# Substitutions in an antibody Fv against a clan AA aspartic protease

The starting design is an antibody Fv that rests both its heavy chain (HC) and light chain (LC) on strands and loops of the target, a clan AA aspartic protease from Sulfolobaceae. The structures are models, so every effect on binding should be read as a prediction.

Target sequence, possibly a single domain: MGMVFDCFRINDKPTLPVTVIDPYNGDFMEVRALIDTGFSGYLLIPPSVYNKVNSLELENPRVYATLNGIVKTRVAKAIIKIGKIKLDTLIESPILGREISLLGRELQKILHIEFKKGKEVCIEDP

Starting design: VH: QVQLQESGPGLVKPSQTLSLTCSFSGFSLSTFTMGLGWIRQPSGKGLEWLAHIFWNDKKLYNPSLKSRLTISKDTSKNQVSLKITSVTAADTAVYFCARENLLIQKDNSWGQGTLVTVSS VL: DIQMTQSTSSLSASVGDRVTITCRASQSILDLINWYQQKPGKAVKLLIYWADLLQSGVPSRFSGSGSGTDYTLTISSLQQEDFATYFCQQTLSYPLTFGQGTKLEIK

This is the structural model for those sequences.
Amino acid sequence: MGMVFDCFRINDKPTLPVTVIDPYNGDFMEVRALIDTGFSGYLLIPPSVYNKVNSLELENPRVYATLNGIVKTRVAKAIIKIGKIKLDTLIESPILGREISLLGRELQKILHIEFKKGKEVCIEDP
Amino acid sequence: QVQLQESGPGLVKPSQTLSLTCSFSGFSLSTFTMGLGWIRQPSGKGLEWLAHIFWNDKKLYNPSLKSRLTISKDTSKNQVSLKITSVTAADTAVYFCARENLLIQKDNSWGQGTLVTVSS
Amino acid sequence: DIQMTQSTSSLSASVGDRVTITCRASQSILDLINWYQQKPGKAVKLLIYWADLLQSGVPSRFSGSGSGTDYTLTISSLQQEDFATYFCQQTLSYPLTFGQGTKLEIK
């Protein structure tokens, strides 16, 4: 019984409400993350959010090539919740970056994501 | 398989220091996010968290008891120790050692506990 | 500090009964709650973590549910070996805190 799974109504952009929990100190932050197949990483969040939940930060950054050059991210382990879905995963934040949150392909591999008629996105627990 | 075993003095006189040792096997306290700590239960009462020590030597103490507690680890012996100074009858309890992983919540296991009585 | 309250200190039940044990947190704990079984002379056993995930080796008659501040442990058909004391524990923040326990006794 592989379930479920939660469904979210979306407007113009396929975003999901994500709670990010620092397992070391219990601090948490909420973001709306865009499902972005162009981002190959995990959960990208702004520095202002990351700095509140980064107690389990890893030593090695991740590196991405973009049309505008190289982007490096700080990386931490964290717990995330998306509705009923609970995951231990990586969170990332650009060293220099915008206030945007992206749910990248590494998380999309773990979650079964379905876009439904009526502007709804559903995620299924693996 | 994971095993934790507490050892302690059994009986301690008031005002002395209580020393407890947890000997463990089946996991490493050097594993990223791993921790080990102490919980106690006075007779007929609830559980009280005392302290944790983590893989990176970070130590957390219950604020209500912080001035009396010292937790330490010896990774070469697979042991974690707790000291409680200036004991009173209120410190009489069963003392449990427990494993906690900050990231992997299912990595949670307890020892059988050891009774410590504070009596003159 | 987050207080955890189990309002029922003891329950009497018969084999085959459905039993629920409740736990309330003084603030939202984001499903970061464990349920434990305690029997005299034995190690405390983790049953449920993260509110509703069953620990390996725990029978499927045990289940957890709830959200926010209100959580429950359910035993769907009580067995002889289930007579024990059950505790909840919040795992969101330090100090870690426990419910007072609910002793499940044979009727």
């Amino acid at each position: 019984m592989g379930m479920v799974f939660d469904c979210f109504r979306i407007n113009d952009k396929p975003t999901l409400p994500v709670t990010v929990i620092d397992p070391y100190n219990g601090d948490f932050m909420e973001v709306r993350a865009l499902i972005d197949t162009g981002f190959s990483g995990y959960l990208l969040i702004p520095p202002s959010v990351y700095n509140k939940v980064n107690s389990l930060e890893l030593e090695n950054p991740r590196v991405y090539a973009t049309l505008n050059g190289i982007v490096k991210t700080r990386v931490a382990k964290a717990i995330i919740k998306i509705g009923k879905i609970k995951l231990d995963t990586l969170i990332e934040s650009p060293i220099l970056g915008r206030e945007i949150s992206l749910l990248g392909r590494e998380l999309q591999k773990i979650l079964h994501i379905e876009f439904k008629k009526g502007k709804e996105v559903c995620i299924e627990d693996p | 398989q994971v095993q934790l075993q507490e050892s302690g003095p059994g009986l301690v006189k008031p005002s002395q220091t209580l020393s407890l040792t947890c000997s463990f096997s089946g996991f490493s306290l050097s594993t990223f996010t791993m921790g080990l700590g102490w919980i106690r239960q006075p007779s007929g009462k609830g559980l009280e968290w005392l302290a944790h020590i983590f893989w990176n030597d970070k130590k957390l103490y219950n604020p209500s008891l912080k001035s009396r507690l010292t937790i330490s680890k010896d990774t070469s012996k697979n042991q974690v120790s707790l000291k409680i100074t200036s004991v009173t009858a209120a410190d009489t309890a069963v003392y449990f050692c427990a494993r906690e992983n900050l990231l992997i919540q299912k990595d949670n296991s307890w020892g059988q506990g050891t009774l410590v009585t504070v009596s003159s | 500090d987050i207080q955890m309250t189990q309002s029922t200190s003891s329950l009497s039940a018969s084999v085959g009964d459905r039993v629920t044990i409740t736990c309330r947190a003084s603030q939202s704990i984001l499903d970061l709650i464990n349920w434990y079984q305690q029997k005299p002379g034995k190690a405390v056993k983790l049953l449920i973590y993260w509110a509703d995930l069953l620990q390996s080796g725990v029978p499927s008659r045990f289940s957890g549910s709830g959200s926010g501040t209100d959580y429950t442990l359910t035993i769907s058909s009580l067995q002889q070996e289930d007579f024990a004391t059950y505790f909840c524990q919040q795992t969101l923040s330090y100090p870690l805190t426990f419910g007072q326990g609910t002793k499940l006794e044979i009727k």

Numbering is sequential along each chain rather than by an antibody scheme. Binder residues carry HC or LC, and unprefixed residues are the target's.

HC Lys58 and HC Leu102 meet the loop residue Tyr24, while HC Phe32 and HC Leu103 lie against the strand residue Lys77. LC Leu30 and LC Leu32 cover Ile21, LC Trp50 lies across Ile79, Lys86 and Leu87, and LC Asp31 and LC Asp52 pair with target lysines. Each variant is compared with the parent sequence, the best design up to that point.

## HC Leu60Arg

HC Leu60, in CDR-H2, has no consistent contact with the target. With arginine here, the variant is expected to be a much stronger binder. The new side chain lies against Tyr24 and hydrogen-bonds to its backbone, so reach and a donor group probably explain the gain. Elsewhere, HC Trp55 picks up Leu56 and LC Asp31 settles against Lys81. This becomes the parent sequence.

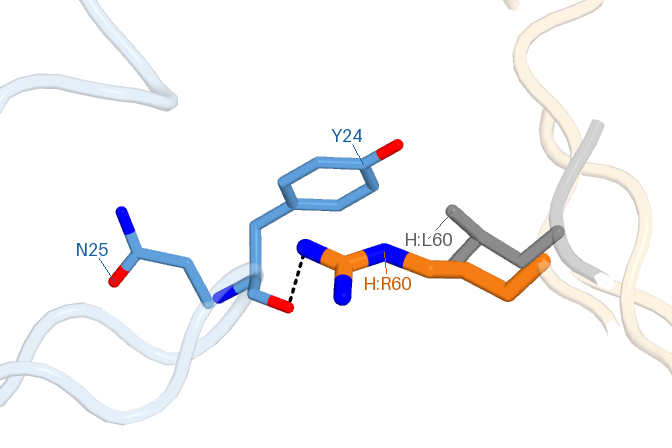
HC Leu60Arg beside Tyr24 and Asn25, with the old side chain gray, the new one orange and target residues blue. Here and below, any dashes link polar atoms that lie close in one sampled model; the text follows the consensus of the predictions, so the two can differ.

## HC Lys58Gln and HC Leu103Asp

HC Lys58 touches Tyr24, and HC Leu103, in CDR-H3, sits among Pro23, Leu56, Lys77, Ala78 and Asp88. The pair ranks far worse, and the Fv cannot be placed reliably. A carboxylate in a partly nonpolar site beside Asp88 is a plausible cause, though the two substitutions are not separated.

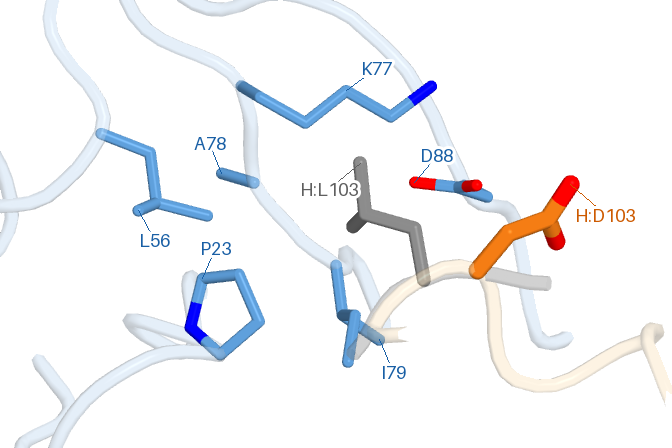
HC Leu103Asp with Pro23, Leu56, Lys77, Ala78, Ile79 and Asp88.

## HC Arg60Val and LC Ser93His

HC Arg60 holds the Tyr24 backbone, while LC Ser93, in CDR-L3, only grazes Gly26. The predicted effect is strongly negative. LC His93 rests against Gly26, but HC Val60 hardly reaches Tyr24. Loss of the arginine's hydrogen bond seems the simplest reading, although the histidine may contribute.

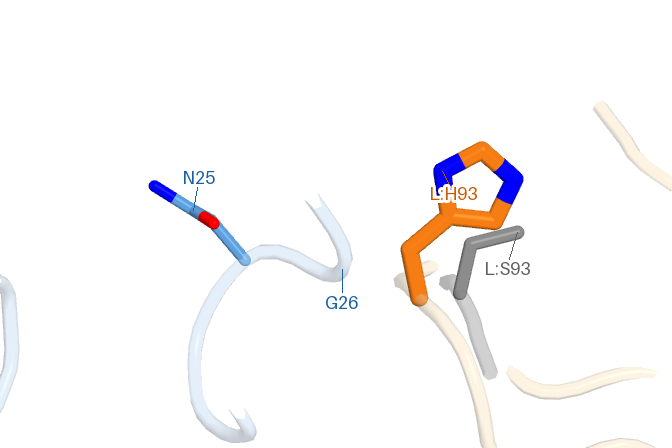
LC Ser93His next to Asn25 and Gly26.

## LC Trp50Arg and LC Asp52Gln

In CDR-L2, LC Trp50 covers Ile79, Lys86 and Leu87 and has a backbone hydrogen bond with Lys86, the salt-bridge partner of LC Asp52. Replacing both gives a much weaker predicted binder with no dependable binding mode. Losing a broad ring while making the loop more positive near a lysine could account for that.

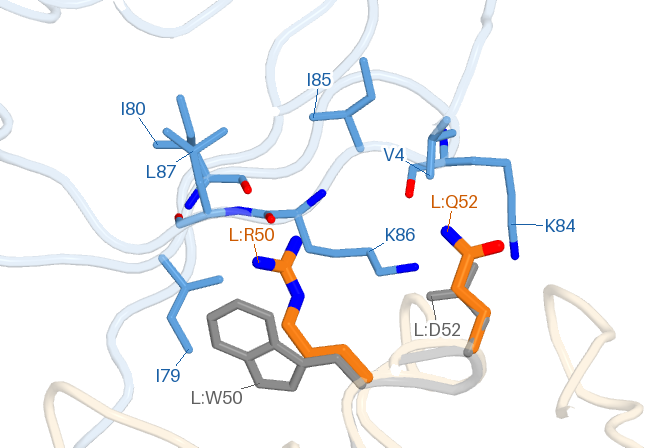
LC Trp50Arg and LC Asp52Gln, overlaid on the parent pose, near Ile79, Lys84, Lys86 and Leu87.

## HC Arg60Tyr

Tyrosine replaces the arginine that leans on Tyr24 and bonds to its backbone. This variant ranks far worse, and its position on the target is uncertain. Like leucine and valine, tyrosine lacks a long, flexible arm ending in a guanidinium group, which may be what this site needs.

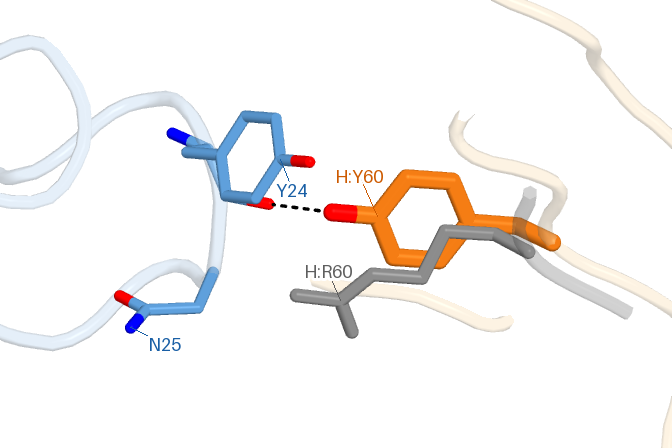
HC Arg60Tyr beside Tyr24 and Asn25.

## HC Leu102Trp

HC Leu102, in CDR-H3, nestles against Pro23 and Tyr24. Tryptophan has a large negative predicted effect. The model is too uncertain to supply new contacts, but an indole may simply be too bulky for the space beside this loop.

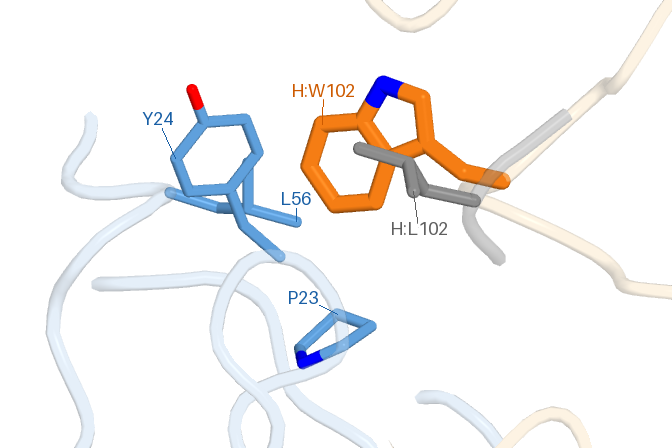
HC Leu102Trp, superposed on the parent pose, with Pro23, Tyr24 and Leu56.

## LC Asp31Gln and LC Trp50Lys

LC Asp31, in CDR-L1, forms salt bridges with Lys81, Lys84 and Lys86, next to the strand surface under LC Trp50. The variant is expected to be a far weaker binder, and no trustworthy complex emerges. Again an acid and the ring go together while a positive charge arrives near lysines, so repulsion and lost packing are both candidates.

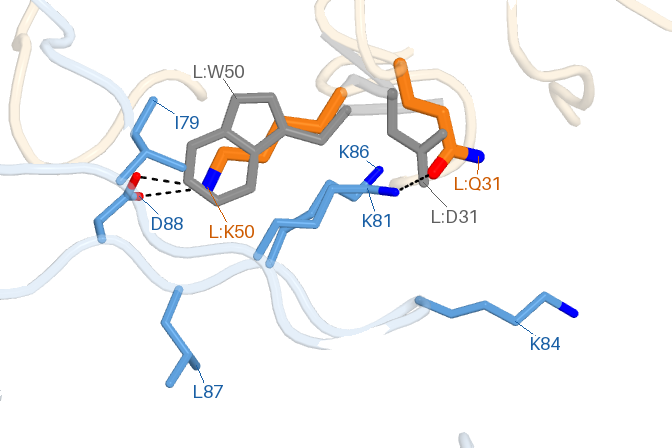
LC Asp31Gln and LC Trp50Lys with Ile79, Lys81, Lys84, Lys86, Leu87 and Asp88.

## HC Thr33Leu and HC Lys59Val

HC Thr33, in CDR-H1, brushes Leu56, and HC Lys59, in CDR-H2, is at the fringe of Tyr24. Together the substitutions rank far worse and leave the docking unresolved. Such light contacts do not explain the loss; altered loop shape is one possibility.

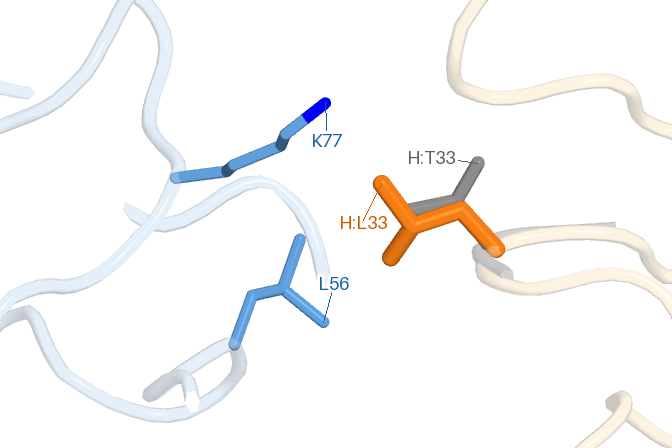
HC Thr33Leu, placed on the parent pose, near Leu56 and Lys77.

## LC Asp52Thr

Here LC Asp52, which pairs with Lys86, changes alone. The predicted effect is about neutral, and the parent sequence stays. Threonine only skims Lys86, suggesting that this salt bridge is dispensable, perhaps because LC Asp31 also pairs with that lysine.

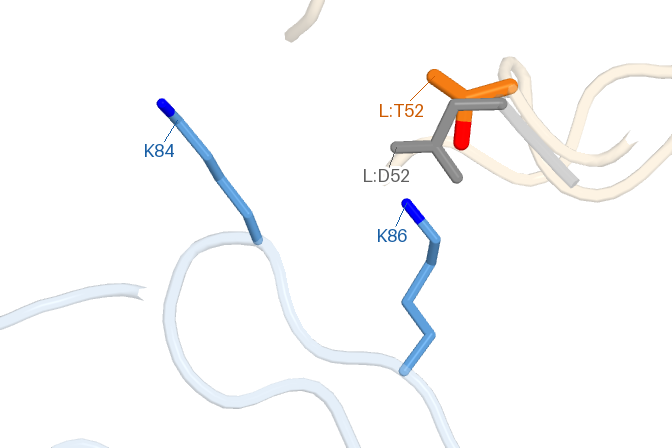
LC Asp52Thr with Lys84 and Lys86.

## HC Trp55Tyr

HC Trp55, in CDR-H2, rests on the loop residue Leu56. Tyrosine is expected to make a much weaker binder, and the Fv has no well-defined placement. An aromatic ring alone is apparently insufficient, and the indole's size or shape may matter.

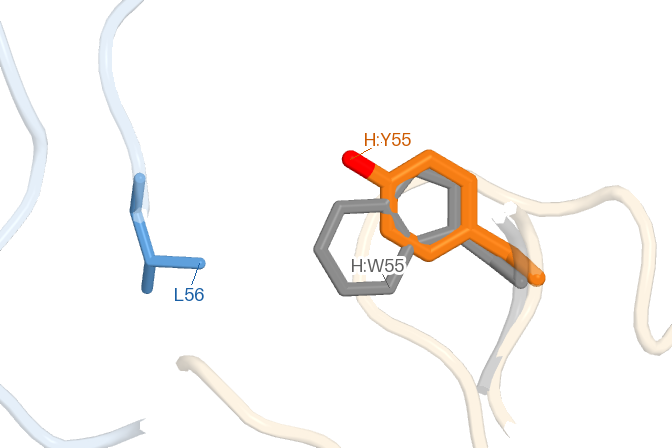
HC Trp55Tyr, overlaid on the parent pose, beside Leu56.

## LC Asp52Ser

Serine now replaces the aspartate that bridges to Lys86. The variant ranks about level with the parent sequence and is not carried forward. Serine makes only marginal contact with Lys86, supporting the idea that a small polar residue suffices here.

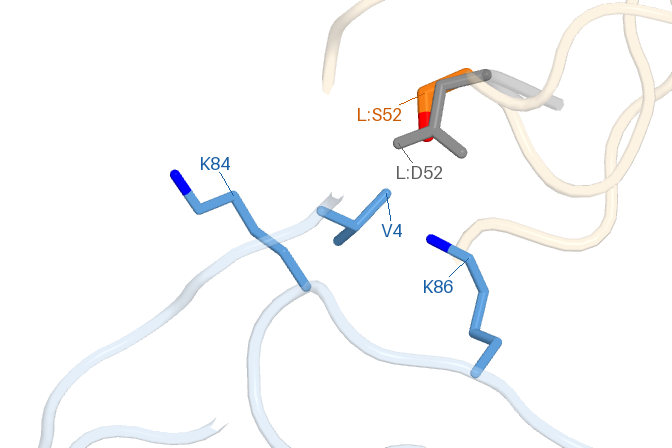
LC Asp52Ser with Val4, Lys84 and Lys86.

## HC Lys58Asp

HC Lys58, in CDR-H2, lies against Tyr24. With aspartate the predicted effect is positive. HC Asp58 keeps that contact and adds a hydrogen bond to Tyr24, which also gains a hydrogen bond from HC Asn56 and contact with HC Trp55. LC Trp50 now reaches Asp88. In exchange, HC Arg60 keeps only its backbone bond to Tyr24, and HC Leu103 loses Leu56. A short acceptor probably lets CDR-H2 fit more closely around the tyrosine. This is the new parent sequence.

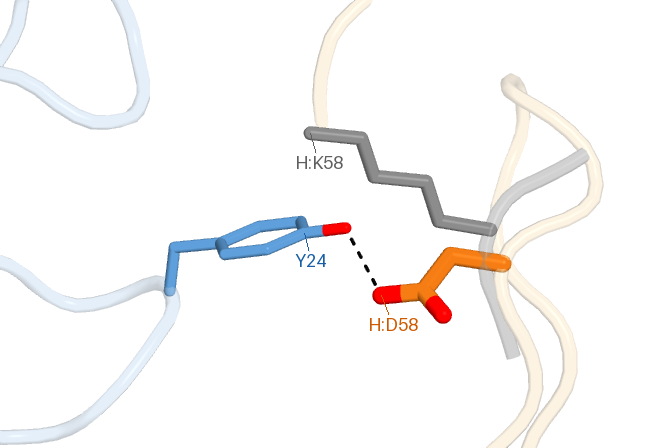
HC Lys58Asp beside Tyr24.

## LC Leu92Tyr

LC Leu92, in CDR-L3, sits against Gly26. The tyrosine variant ranks far worse, even though it keeps that contact and adds a hydrogen bond to the Gly26 backbone. The contacts do not account for this, though the larger ring may be hard to accommodate.

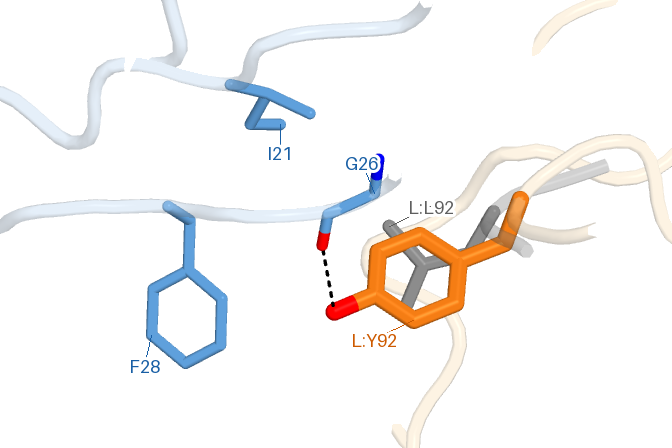
LC Leu92Tyr with Ile21, Gly26 and Phe28.

## LC Leu92Val

The same leucine over Gly26 is shortened to valine. A weaker binder is expected. Valine makes only glancing contact with Asn25 and Gly26, so it may fill the space less well.

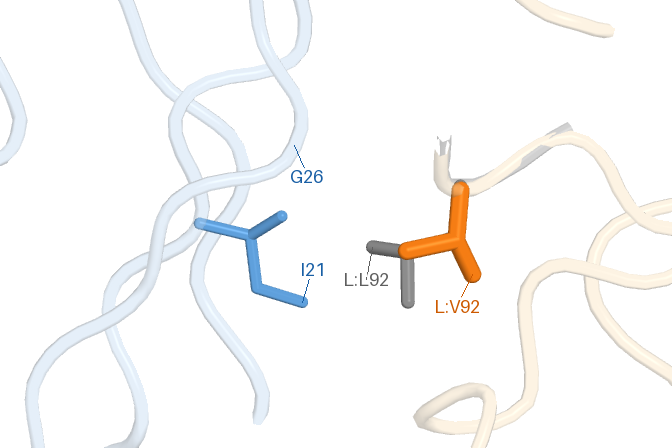
LC Leu92Val with Ile21 and Gly26.

## HC Trp55Met

In this parent sequence, HC Trp55 touches both Tyr24 and Leu56. The predicted effect of methionine is strongly negative, with no reliable arrangement of the complex. Since neither tyrosine nor a flexible nonpolar chain stands in for it, the broad, rigid indole seems important.

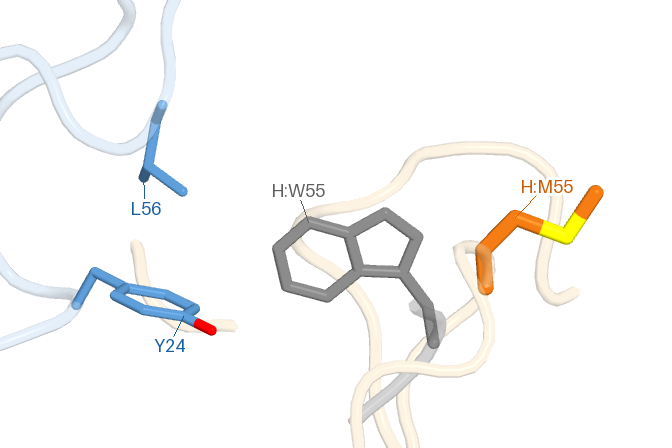
HC Trp55Met with Tyr24 and Leu56.

## LC Leu53Lys and LC Leu92Ile

LC Leu53, in CDR-L2, has no lasting target contact, and LC Leu92 lies on Gly26. This variant ranks better, and both substitutions are kept. LC Lys53 forms a salt bridge with Asp125, LC Ile92 lightly brushes Pro23 and Gly26, and HC Leu103 regains Leu56. The new charge pair is a plausible contributor, but neither substitution is tested alone.

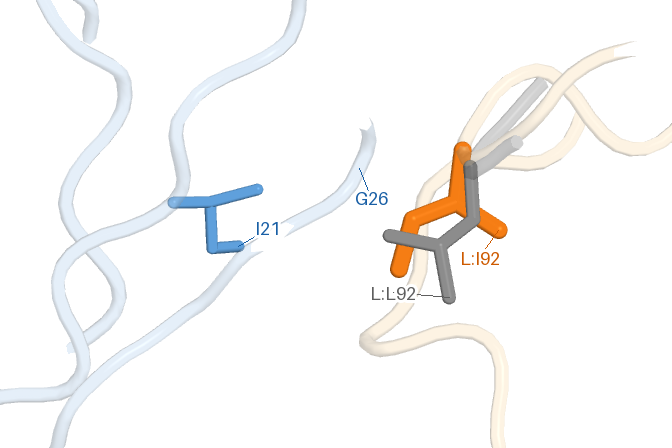
LC Leu92Ile with Ile21 and Gly26.

## The final design and what the target wants

The best design overall carries HC Leu60Arg, HC Lys58Asp, LC Leu53Lys and LC Leu92Ile. It is expected to be a far stronger binder than the start, and its interface is modeled with confidence.

Final design: VH: QVQLQESGPGLVKPSQTLSLTCSFSGFSLSTFTMGLGWIRQPSGKGLEWLAHIFWNDDKRYNPSLKSRLTISKDTSKNQVSLKITSVTAADTAVYFCARENLLIQKDNSWGQGTLVTVSS VL: DIQMTQSTSSLSASVGDRVTITCRASQSILDLINWYQQKPGKAVKLLIYWADKLQSGVPSRFSGSGSGTDYTLTISSLQQEDFATYFCQQTISYPLTFGQGTKLEIK

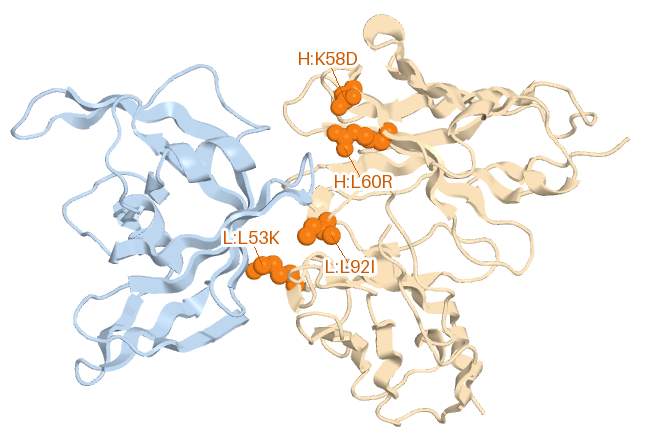
The final complex, with the target pale blue, the binder pale orange and side chains that differ from the start as orange spheres.

The predictions favor surrounding Tyr24 with hydrogen-bond partners and nonpolar surface. HC Arg60 reaches its backbone, HC Asp58 and HC Asn56 add further hydrogen bonds, and HC Phe54, HC Trp55 and HC Leu102 lie against it. Nearby, HC Phe32 and HC Leu103 cover Leu56 and Lys77.

On the LC side, they favor keeping LC Trp50 over the strands and LC Asp31 beside the lysines, although the evidence for these, as for HC Leu103, comes from paired substitutions. LC Lys53, facing Asp125, is favored together with LC Ile92. LC position 92 appears to suit a medium aliphatic side chain, while LC position 52 tolerates serine or threonine.

The predictions argue against replacing HC Arg60 or HC Trp55, enlarging HC Leu102 to tryptophan, or putting tyrosine or valine at LC position 92. Less directly, they also discourage an acid beside Asp88, positive charge facing the target's lysines, and changing HC Thr33 and HC Lys59 together to aliphatic residues.